Scientist: Which surface of the target does this antibody Fv cover?

Colleague: A patch of strands, loops and a little helix on an acyl-CoA thioesterase from Chitinophagaceae, mixing hydrophobic, polar and acidic side chains. All structures and binding outcomes here are computer predictions, not measurements.

Scientist: The target sequence is: MGRFEQLITVTEAHCDALQHVNNVVYVQWLQDIAAAHWNSKVPADINASVVWMLRKWEIEYKAQAFPDDVLRIDTWTGNHSAVTWDRHFTITRVVDNQTILTATSVWILIDQQIGKPKRIDEAILNVLA

The starting antibody is: VH: QVQLQESGPGLVKPSETLSLTCTVSGFSINGNLLHWVRQAPGKGLEWLGVIYGNVWAEYNTPFTSRLTISVDTSKNQFSLKLSSVTAADTAVYYCARLSSRDPDHWGQGTLVTVSS VL: EIVLTQSPDFQSVTPKEKVTITCRASQSVSKALHWYQQKPDQSPKLLIKHASNLESGIPSRFSGSGSGTDFTLTINSLEAEDAATYYCQQRLEYPLTFGQGTKLEIK

Predicted starting complex, target first:
């Protein structure tokens, strides 16, 4: 299964002076859940040999979130190329199911020893299958 | 009108479980963060924990092994259970809705005495 | 956890005096600092939200100031009904914490 989710309760620490979640905080949460998903599945030997490098974010902010909101962040993998793999996200407010944010990111697989792009093979794809 | 009211036994024996219920009217507990706070006689306010529906709770660190907060959405109630109580757990217990955007709402408080 | 320290612990005051109570946080809480009043045998009553925002129905003689780690509650021209214990509270992050309290009594 290529899907993963987490809950986050919004506190004032996440918000700017206008009592809205800071847009940069969302990006931190997206990176955190992507890492958590990979780390929850990856064998230690694979994880020691590769690293994911961000190439691109596309983020659409659809609604504001406020202190005391409980949010669900969902993530899943999409299409891949020879060396890239797409990842998709939604953030949803639990109480009313309102979509707060949608996002897509593109990640490049890097051979950690050489520091160059590495081909995504079946062993890599099967980590999140 | 919004109202929160604590209920439960006023006397609990040491080593037993303290059990309280907060009955809520004027809003649904579903979708709100709901808190328990206590105050030992002559002492300050101590935050115990918070719950959001059946999906998330947070407890103050000293209480993580003894405290459970739960909800009964059908009765619009949430509850506190504190196990293995001692005289140090004697306090007035408050339920509350603490909100950044809405006014505070507190129960009247209920004194629970832990004594043999 | 964020520790809040109030000063003074106790103050005996004369009506119509200006009273100042301070609260210091162990780390920055930005403006997420709130003030409560508690009279004997009553629930806490919120006076000021977000350091300086006076709650509806609270007399204008109450005001709050500060940001970061240092906060002040001021009562301009104290009234007899203001005899109570006052608490600061931070809501920046869990666990929520309160100051130890400041008791005001009338001389």
């Amino acid at each position: 299964m290529g899907r993963f989710e987490q809950l986050i309760t919004v506190t004032e620490a996440h918000c700017d002076a206008l009592q809205h979640v800071n847009n940069v905080v969302y990006v931190q949460w997206l990176q955190d859940i992507a890492a958590a998903h990979w780390n929850s599945k990856v064998p230690a030997d694979i994880n020691a040999s590769v690293v994911w490098m961000l190439r691109k974010w596309e983020i659409e902010y659809k609604a504001q979130a406020f202190p005391d909101d409980v949010l669900r962040i969902d993530t899943w993998t999409g299409n891949h190329s020879a060396v890239t793999w797409d990842r998709h996200f939604t953030i949803t407010r639990v109480v009313d199911n309102q979509t707060i944010l949608t996002a897509t990111s593109v990640w490049i697989l890097i051979d950690q020893q050489i520091g160059k792009p590495k081909r995504i093979d079946e062993a890599i794809l099967n980590v999140l299958a | 009108q919004v109202q929160l009211q604590e209920s439960g036994p006023g006397l609990v024996k040491p080593s037993e479980t303290l059990s309280l219920t907060c009955t809520v009217s004027g809003f649904s507990i579903n979708g709100n963060l709901l808190h328990w706070v206590r105050q030992a006689p002559g002492k300050g306010l101590e935050w115990l924990g918070v719950i959001y529906g059946n999906v998330w709770a947070e407890y103050n660190t000293p209480f993580t092994s003894r405290l459970t907060i739960s909800v009964d959405t059908s009765k619009n109630q949430f509850s506190l259970k504190l196990s293995s109580v001692t005289a140090a757990d004697t306090a007035v217990y408050y339920c509350a809705r603490l909100s950044s955007r809405d006014p505070d709402h507190w129960g009247q408080g209920t004194l629970v005495t832990v004594s043999s | 956890e964020i520790v809040l320290t109030q000063s003074p612990d106790f103050q005996s005051v004369t009506p119509k005096e200006k009273v100042t109570i301070t609260c210091r946080a162990s780390q920055s809480v930005s403006k997420a600092l709130h003030w409560y009043q508690q009279k004997p045998d009553q629930s806490p009553k919120l006076l000021i939200k977000h350091a300086s925002n006076l709650e509806s129905g609270i007399p204008s003689r109450f005001s709050g100031s500060g940001s970061g780690t240092d906060f002040t509650l001021t009562i301009n021209s104290l009234e007899a009904e203001d005899a109570a214990t006052y608490y600061c509270q931070q809501r920046l992050e869990y666990p929520l914490t309160f100051g130890q309290g400041t008791k005001l009594e009338i001389k």

How do they meet?

Colleague: Numbering is sequential along each chain; H: and L: mark the antibody's heavy and light chains, and target residues have no prefix. H:Leu33, H:Tyr52, H:Val55 and H:Trp56 cover the strand residues Leu7, Thr9, Asp68 and Val70. CDR-H3 lies along Phe66 to Asp68, while the light chain meets Thr11, Glu12, Ala13 and Gln19.

Scientist: What does H:L33D do?

Colleague: This mutant is expected to be a weaker binder than the start. H:Leu33, in CDR-H1, rests against Thr9 and Asp68. The mutant has no reliable modelled pose, but aspartate plausibly sacrifices that packing and repels Asp68.

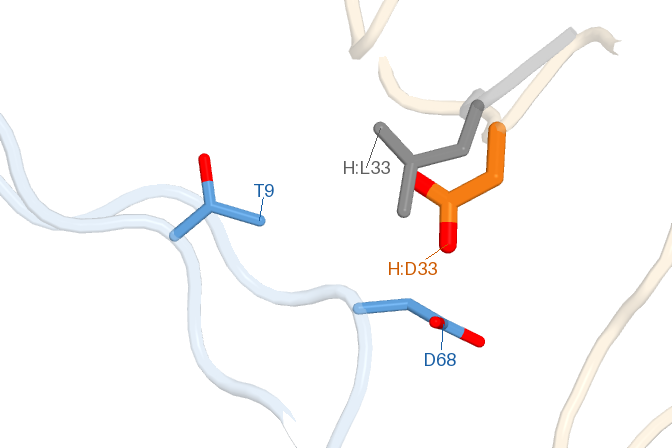
H:L33D overlaid on the earlier pose near Thr9 and Asp68, with the old side chain gray, the new one orange and target residues blue. These views use one predicted model apiece and draw its polar contacts as dashes; the discussion ignores those that don't recur across predictions.

Scientist: And L:A32R, in CDR-L1?

Colleague: A far weaker binder is expected, so the start remains the running best. L:Ala32 sits against Glu12. Arginine could complement that charge, but may simply be too large; without a trustworthy pose, that is conjecture.

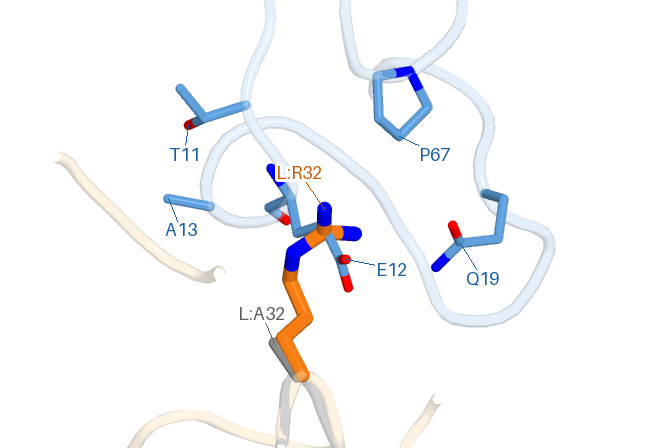
L:A32R overlaid on the earlier pose, with Thr11, Glu12, Ala13, Gln19 and Pro67.

Scientist: What about H:G31K?

Colleague: It is expected to be a stronger binder and becomes the running best. Glycine at this CDR-H1 position only grazes Val95, whereas lysine lies against it, probably using its hydrocarbon stem. Elsewhere, H:Trp56 gains contact with Leu7, and H:Ser100 gains a hydrogen bond to Asp68 while losing its packing against Pro67. These shifts may contribute too.

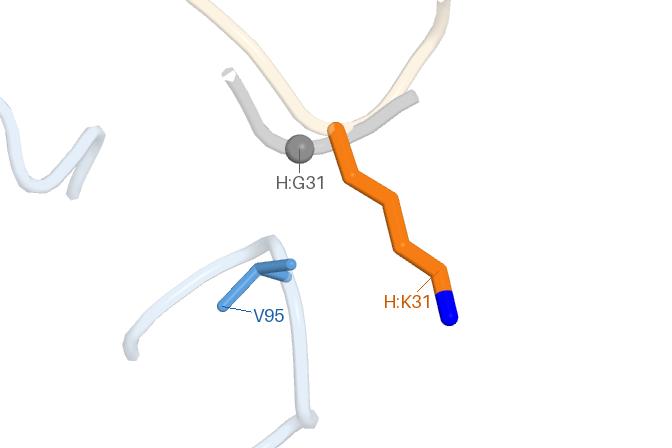
H:G31K beside the target's Val95.

Scientist: How does L:L92W fare on that background?

Colleague: The prediction is a stronger binder, and the edit is carried forward. Both CDR-L3 residues press against Glu12 and Ala13, with backbone hydrogen bonds to Thr11 and Ala13. Tryptophan loses a backbone bond to Glu12, so the contacts offer no clear explanation, though its broad ring may cover the helix better.

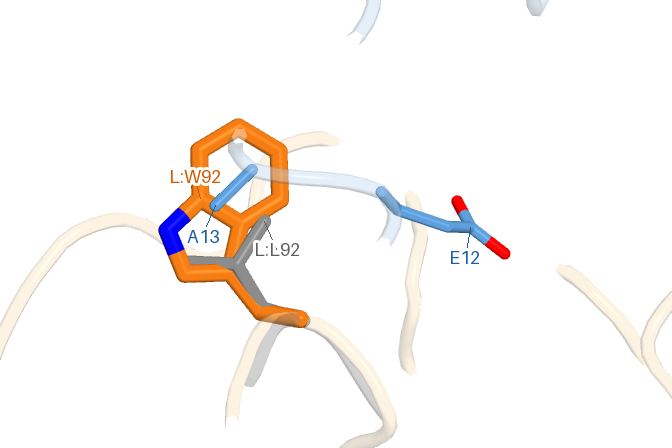
L:L92W with the target's Glu12 and Ala13.

Scientist: What happens with H:V55E?

Colleague: Predicted binding is about the same, so valine stays. Either residue at this CDR-H2 position leans on Leu7, suggesting that the site is exposed enough to tolerate a charge.

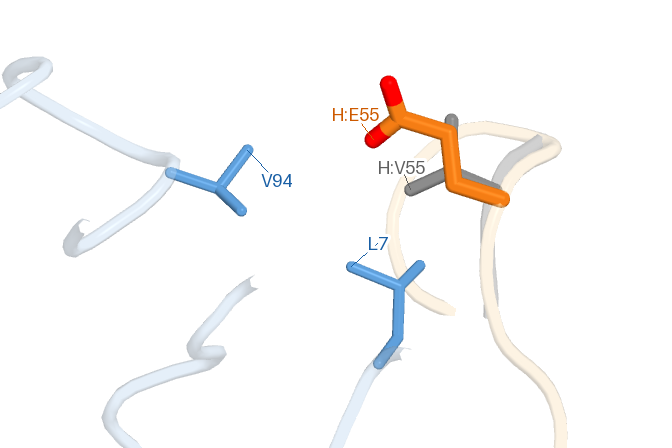
H:V55E near the target's Leu7 and Val94.

Scientist: And H:Y52F, in the same loop?

Colleague: It is expected to bind much like the running best, which keeps tyrosine. Both rings nestle against Val70 and Val94, so the hydroxyl appears dispensable.

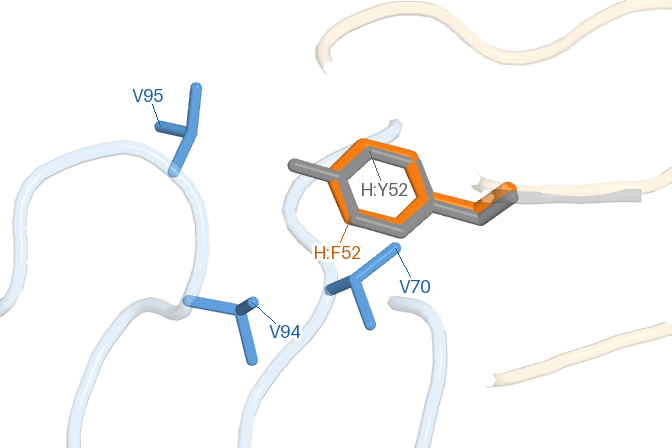
H:Y52F with the target's Val70, Val94 and Val95.

Scientist: What comes of H:L98I?

Colleague: No real change in binding is predicted, and leucine is retained. Both isomers merely brush Asp68 from CDR-H3, so moving the branch probably alters little at the interface.

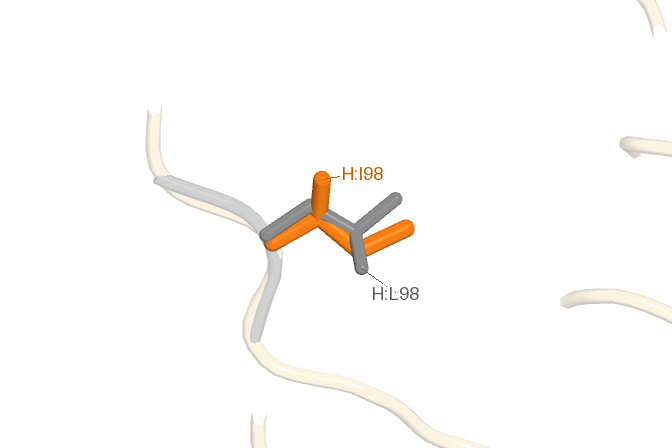
H:L98I, with no target residue close enough to be drawn.

Scientist: How about H:W56L?

Colleague: A comparable binder is expected, leaving the running best unchanged. Leucine preserves this CDR-H2 tryptophan's contacts with Leu7 and Thr9 and also reaches Val70. A smaller hydrophobic side chain apparently serves as well as the ring.

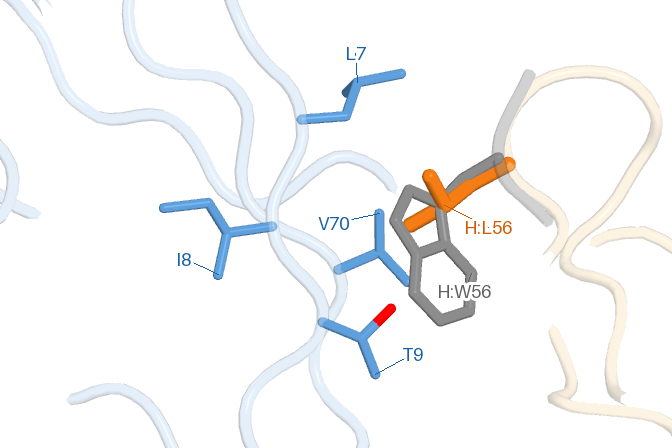
H:W56L with the target's Leu7, Ile8, Thr9 and Val70.

Scientist: What does L:Y94R do?

Colleague: That mutant is expected to be a much weaker binder and is set aside. The CDR-L3 tyrosine rests on Thr11; arginine instead hydrogen-bonds to Thr9. Meanwhile H:Leu33 loses Thr9, H:Trp56 loses Leu7, and the running best's salt bridge between H:Arg101 and Asp69 disappears. The new bond seems poor compensation for disruption across both chains.

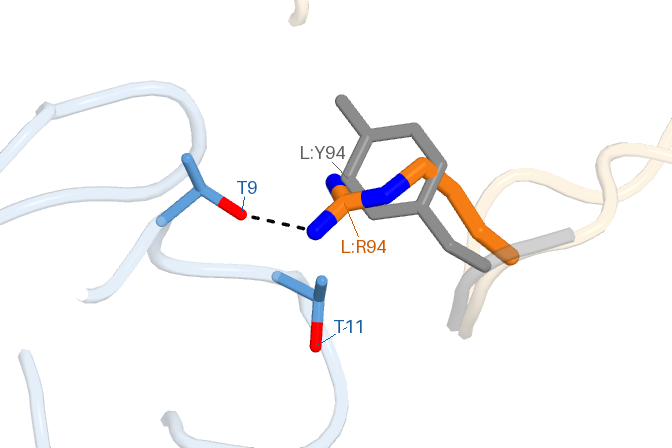
L:Y94R beside the target's Thr9 and Thr11.

Scientist: And H:L33M?

Colleague: Weaker binding is predicted, so leucine stays. Methionine keeps the contact with Asp68 but gives up Thr9, while H:Tyr52 loses Val94 and H:Trp56 loses Leu7. Together with the aspartate mutant, this suggests that leucine's branched shape matters as well as its hydrophobicity.

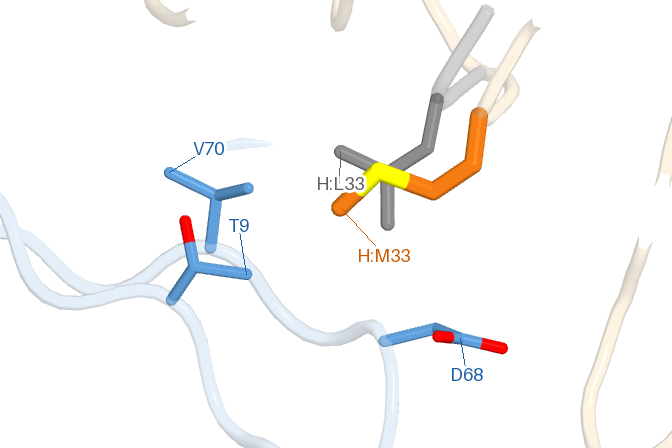
H:L33M with the target's Thr9, Asp68 and Val70.

Scientist: Where does H:S100D land?

Colleague: It is expected to be a far weaker binder than the running best and is dropped. This CDR-H3 serine hydrogen-bonds to Asp68 and to the backbone of Pro67. Aspartate keeps the bond from its own backbone to Asp68, but its side chain meets Thr11 and Glu12, bonding to the latter's backbone. It also puts negative charge near Asp68, a likely source of repulsion. The contact of H:Val55 with Leu7 and the salt bridge to Asp69 are both lost.

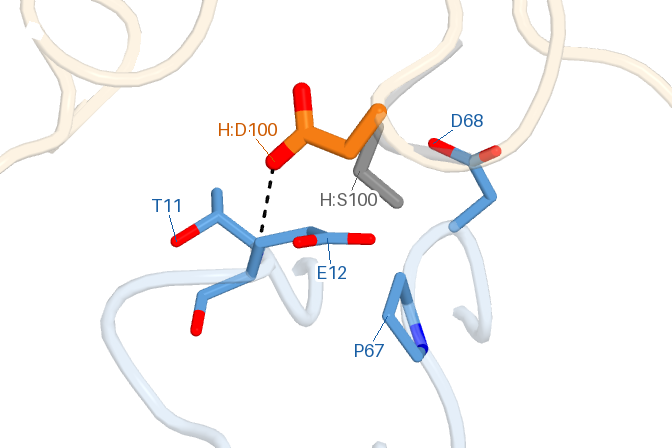
H:S100D with the earlier binder overlaid on the new pose, near Thr11, Glu12, Pro67 and Asp68.

Scientist: What about L:A32G?

Colleague: The expectation is a weaker binder, so alanine remains. Glycine hardly reaches Glu12, and a new hydrogen bond from L:His34 to Glu12 apparently cannot replace the methyl group's packing. Given the arginine result, this spot seems to suit a small side chain.

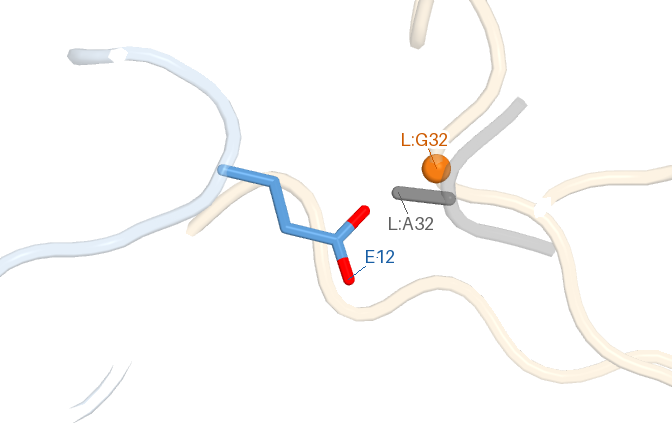
L:A32G beside the target's Glu12.

Scientist: How does L:L96Y compare?

Colleague: It is expected to be a stronger binder and takes over as the running best. Leucine at this CDR-L3 position makes no consistent target contact, while tyrosine just reaches Asp68. So slight a touch explains little; the ring might fill space or steady neighbouring loops.

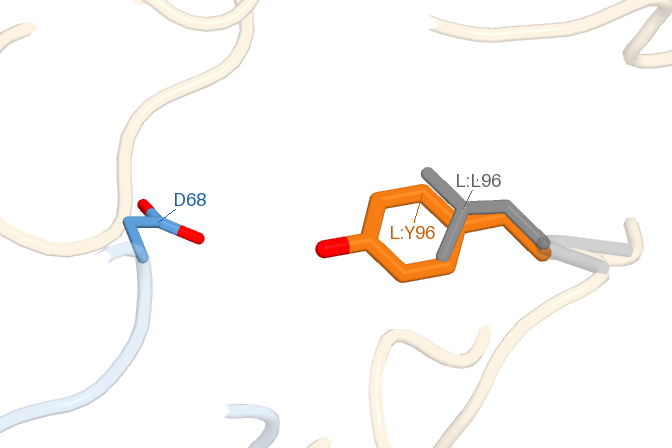
L:L96Y near the target's Asp68.

Scientist: And L:E93S?

Colleague: Expected binding is essentially unchanged, and glutamate stays. Both side chains only skim Thr11 and Ala13 from CDR-L3, so this charge seems peripheral.

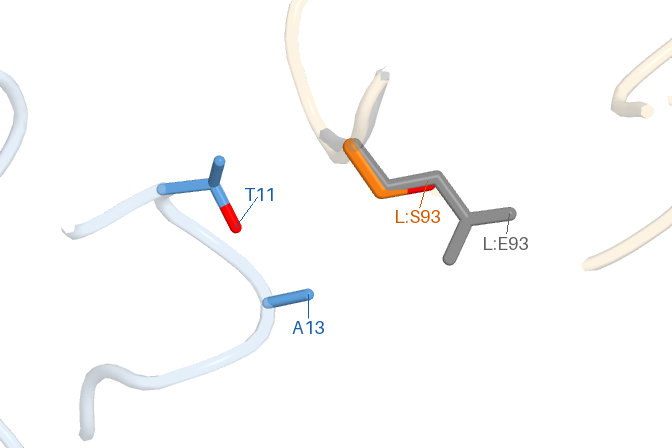
L:E93S with the target's Thr11 and Ala13.

Scientist: What does L:Y96K give?

Colleague: A weaker binder, according to the prediction, so tyrosine is kept. Lysine turns a glancing contact with Asp68 into a salt bridge, which looks favorable and does not explain the loss. Perhaps stripping water from the charges costs more than pairing them returns, or the ring's bulk matters more.

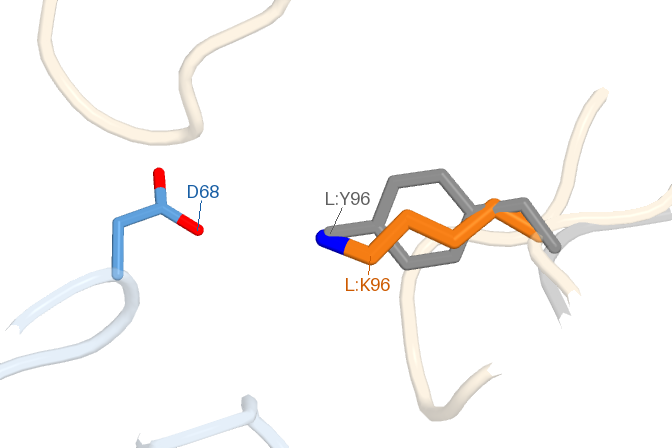
L:Y96K near the target's Asp68.

Scientist: Which design is best overall?

Colleague: The one carrying H:G31K/L:L92W/L:L96Y. It is expected to be a far stronger binder than the start, and its interface is modelled with confidence.

Its sequence is: VH: QVQLQESGPGLVKPSETLSLTCTVSGFSINKNLLHWVRQAPGKGLEWLGVIYGNVWAEYNTPFTSRLTISVDTSKNQFSLKLSSVTAADTAVYYCARLSSRDPDHWGQGTLVTVSS VL: EIVLTQSPDFQSVTPKEKVTITCRASQSVSKALHWYQQKPDQSPKLLIKHASNLESGIPSRFSGSGSGTDFTLTINSLEAEDAATYYCQQRWEYPYTFGQGTKLEIK

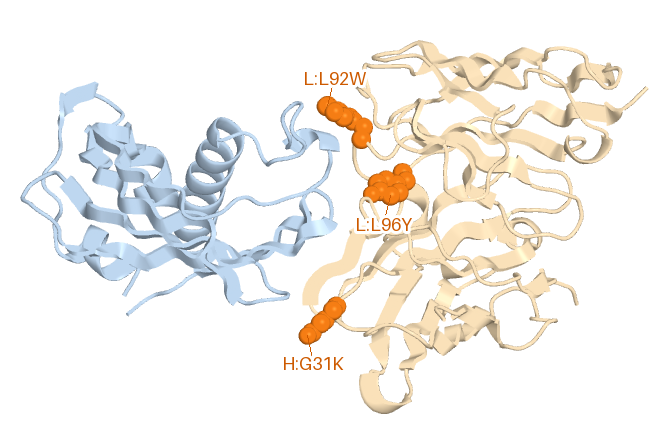
The whole final complex, target pale blue and binder pale orange, with side chains that differ from the start as orange spheres.

Scientist: So what does this target want from a binder?

Colleague: The predictions favor close packing around a polar core. On the heavy chain, that means H:Lys31 against Val95, branched H:Leu33 against Thr9 and Asp68, and a ring such as H:Tyr52 over Val70 and Val94. Small, neutral H:Ser100 hydrogen-bonds to Pro67 and Asp68, while H:Arg101, never varied, pairs with Asp69.

On the light chain, they favor small L:Ala32 at Glu12 and aromatics in CDR-L3: L:Trp92 over Glu12 and Ala13, L:Tyr94 on Thr11, and L:Tyr96 near Asp68. H:Val55, H:Trp56, H:Leu98 and L:Glu93 each tolerate the replacement tried.

They disfavor acidic side chains beside Asp68, and also trading a well-fitting residue for lysine or arginine just because the surface is acidic.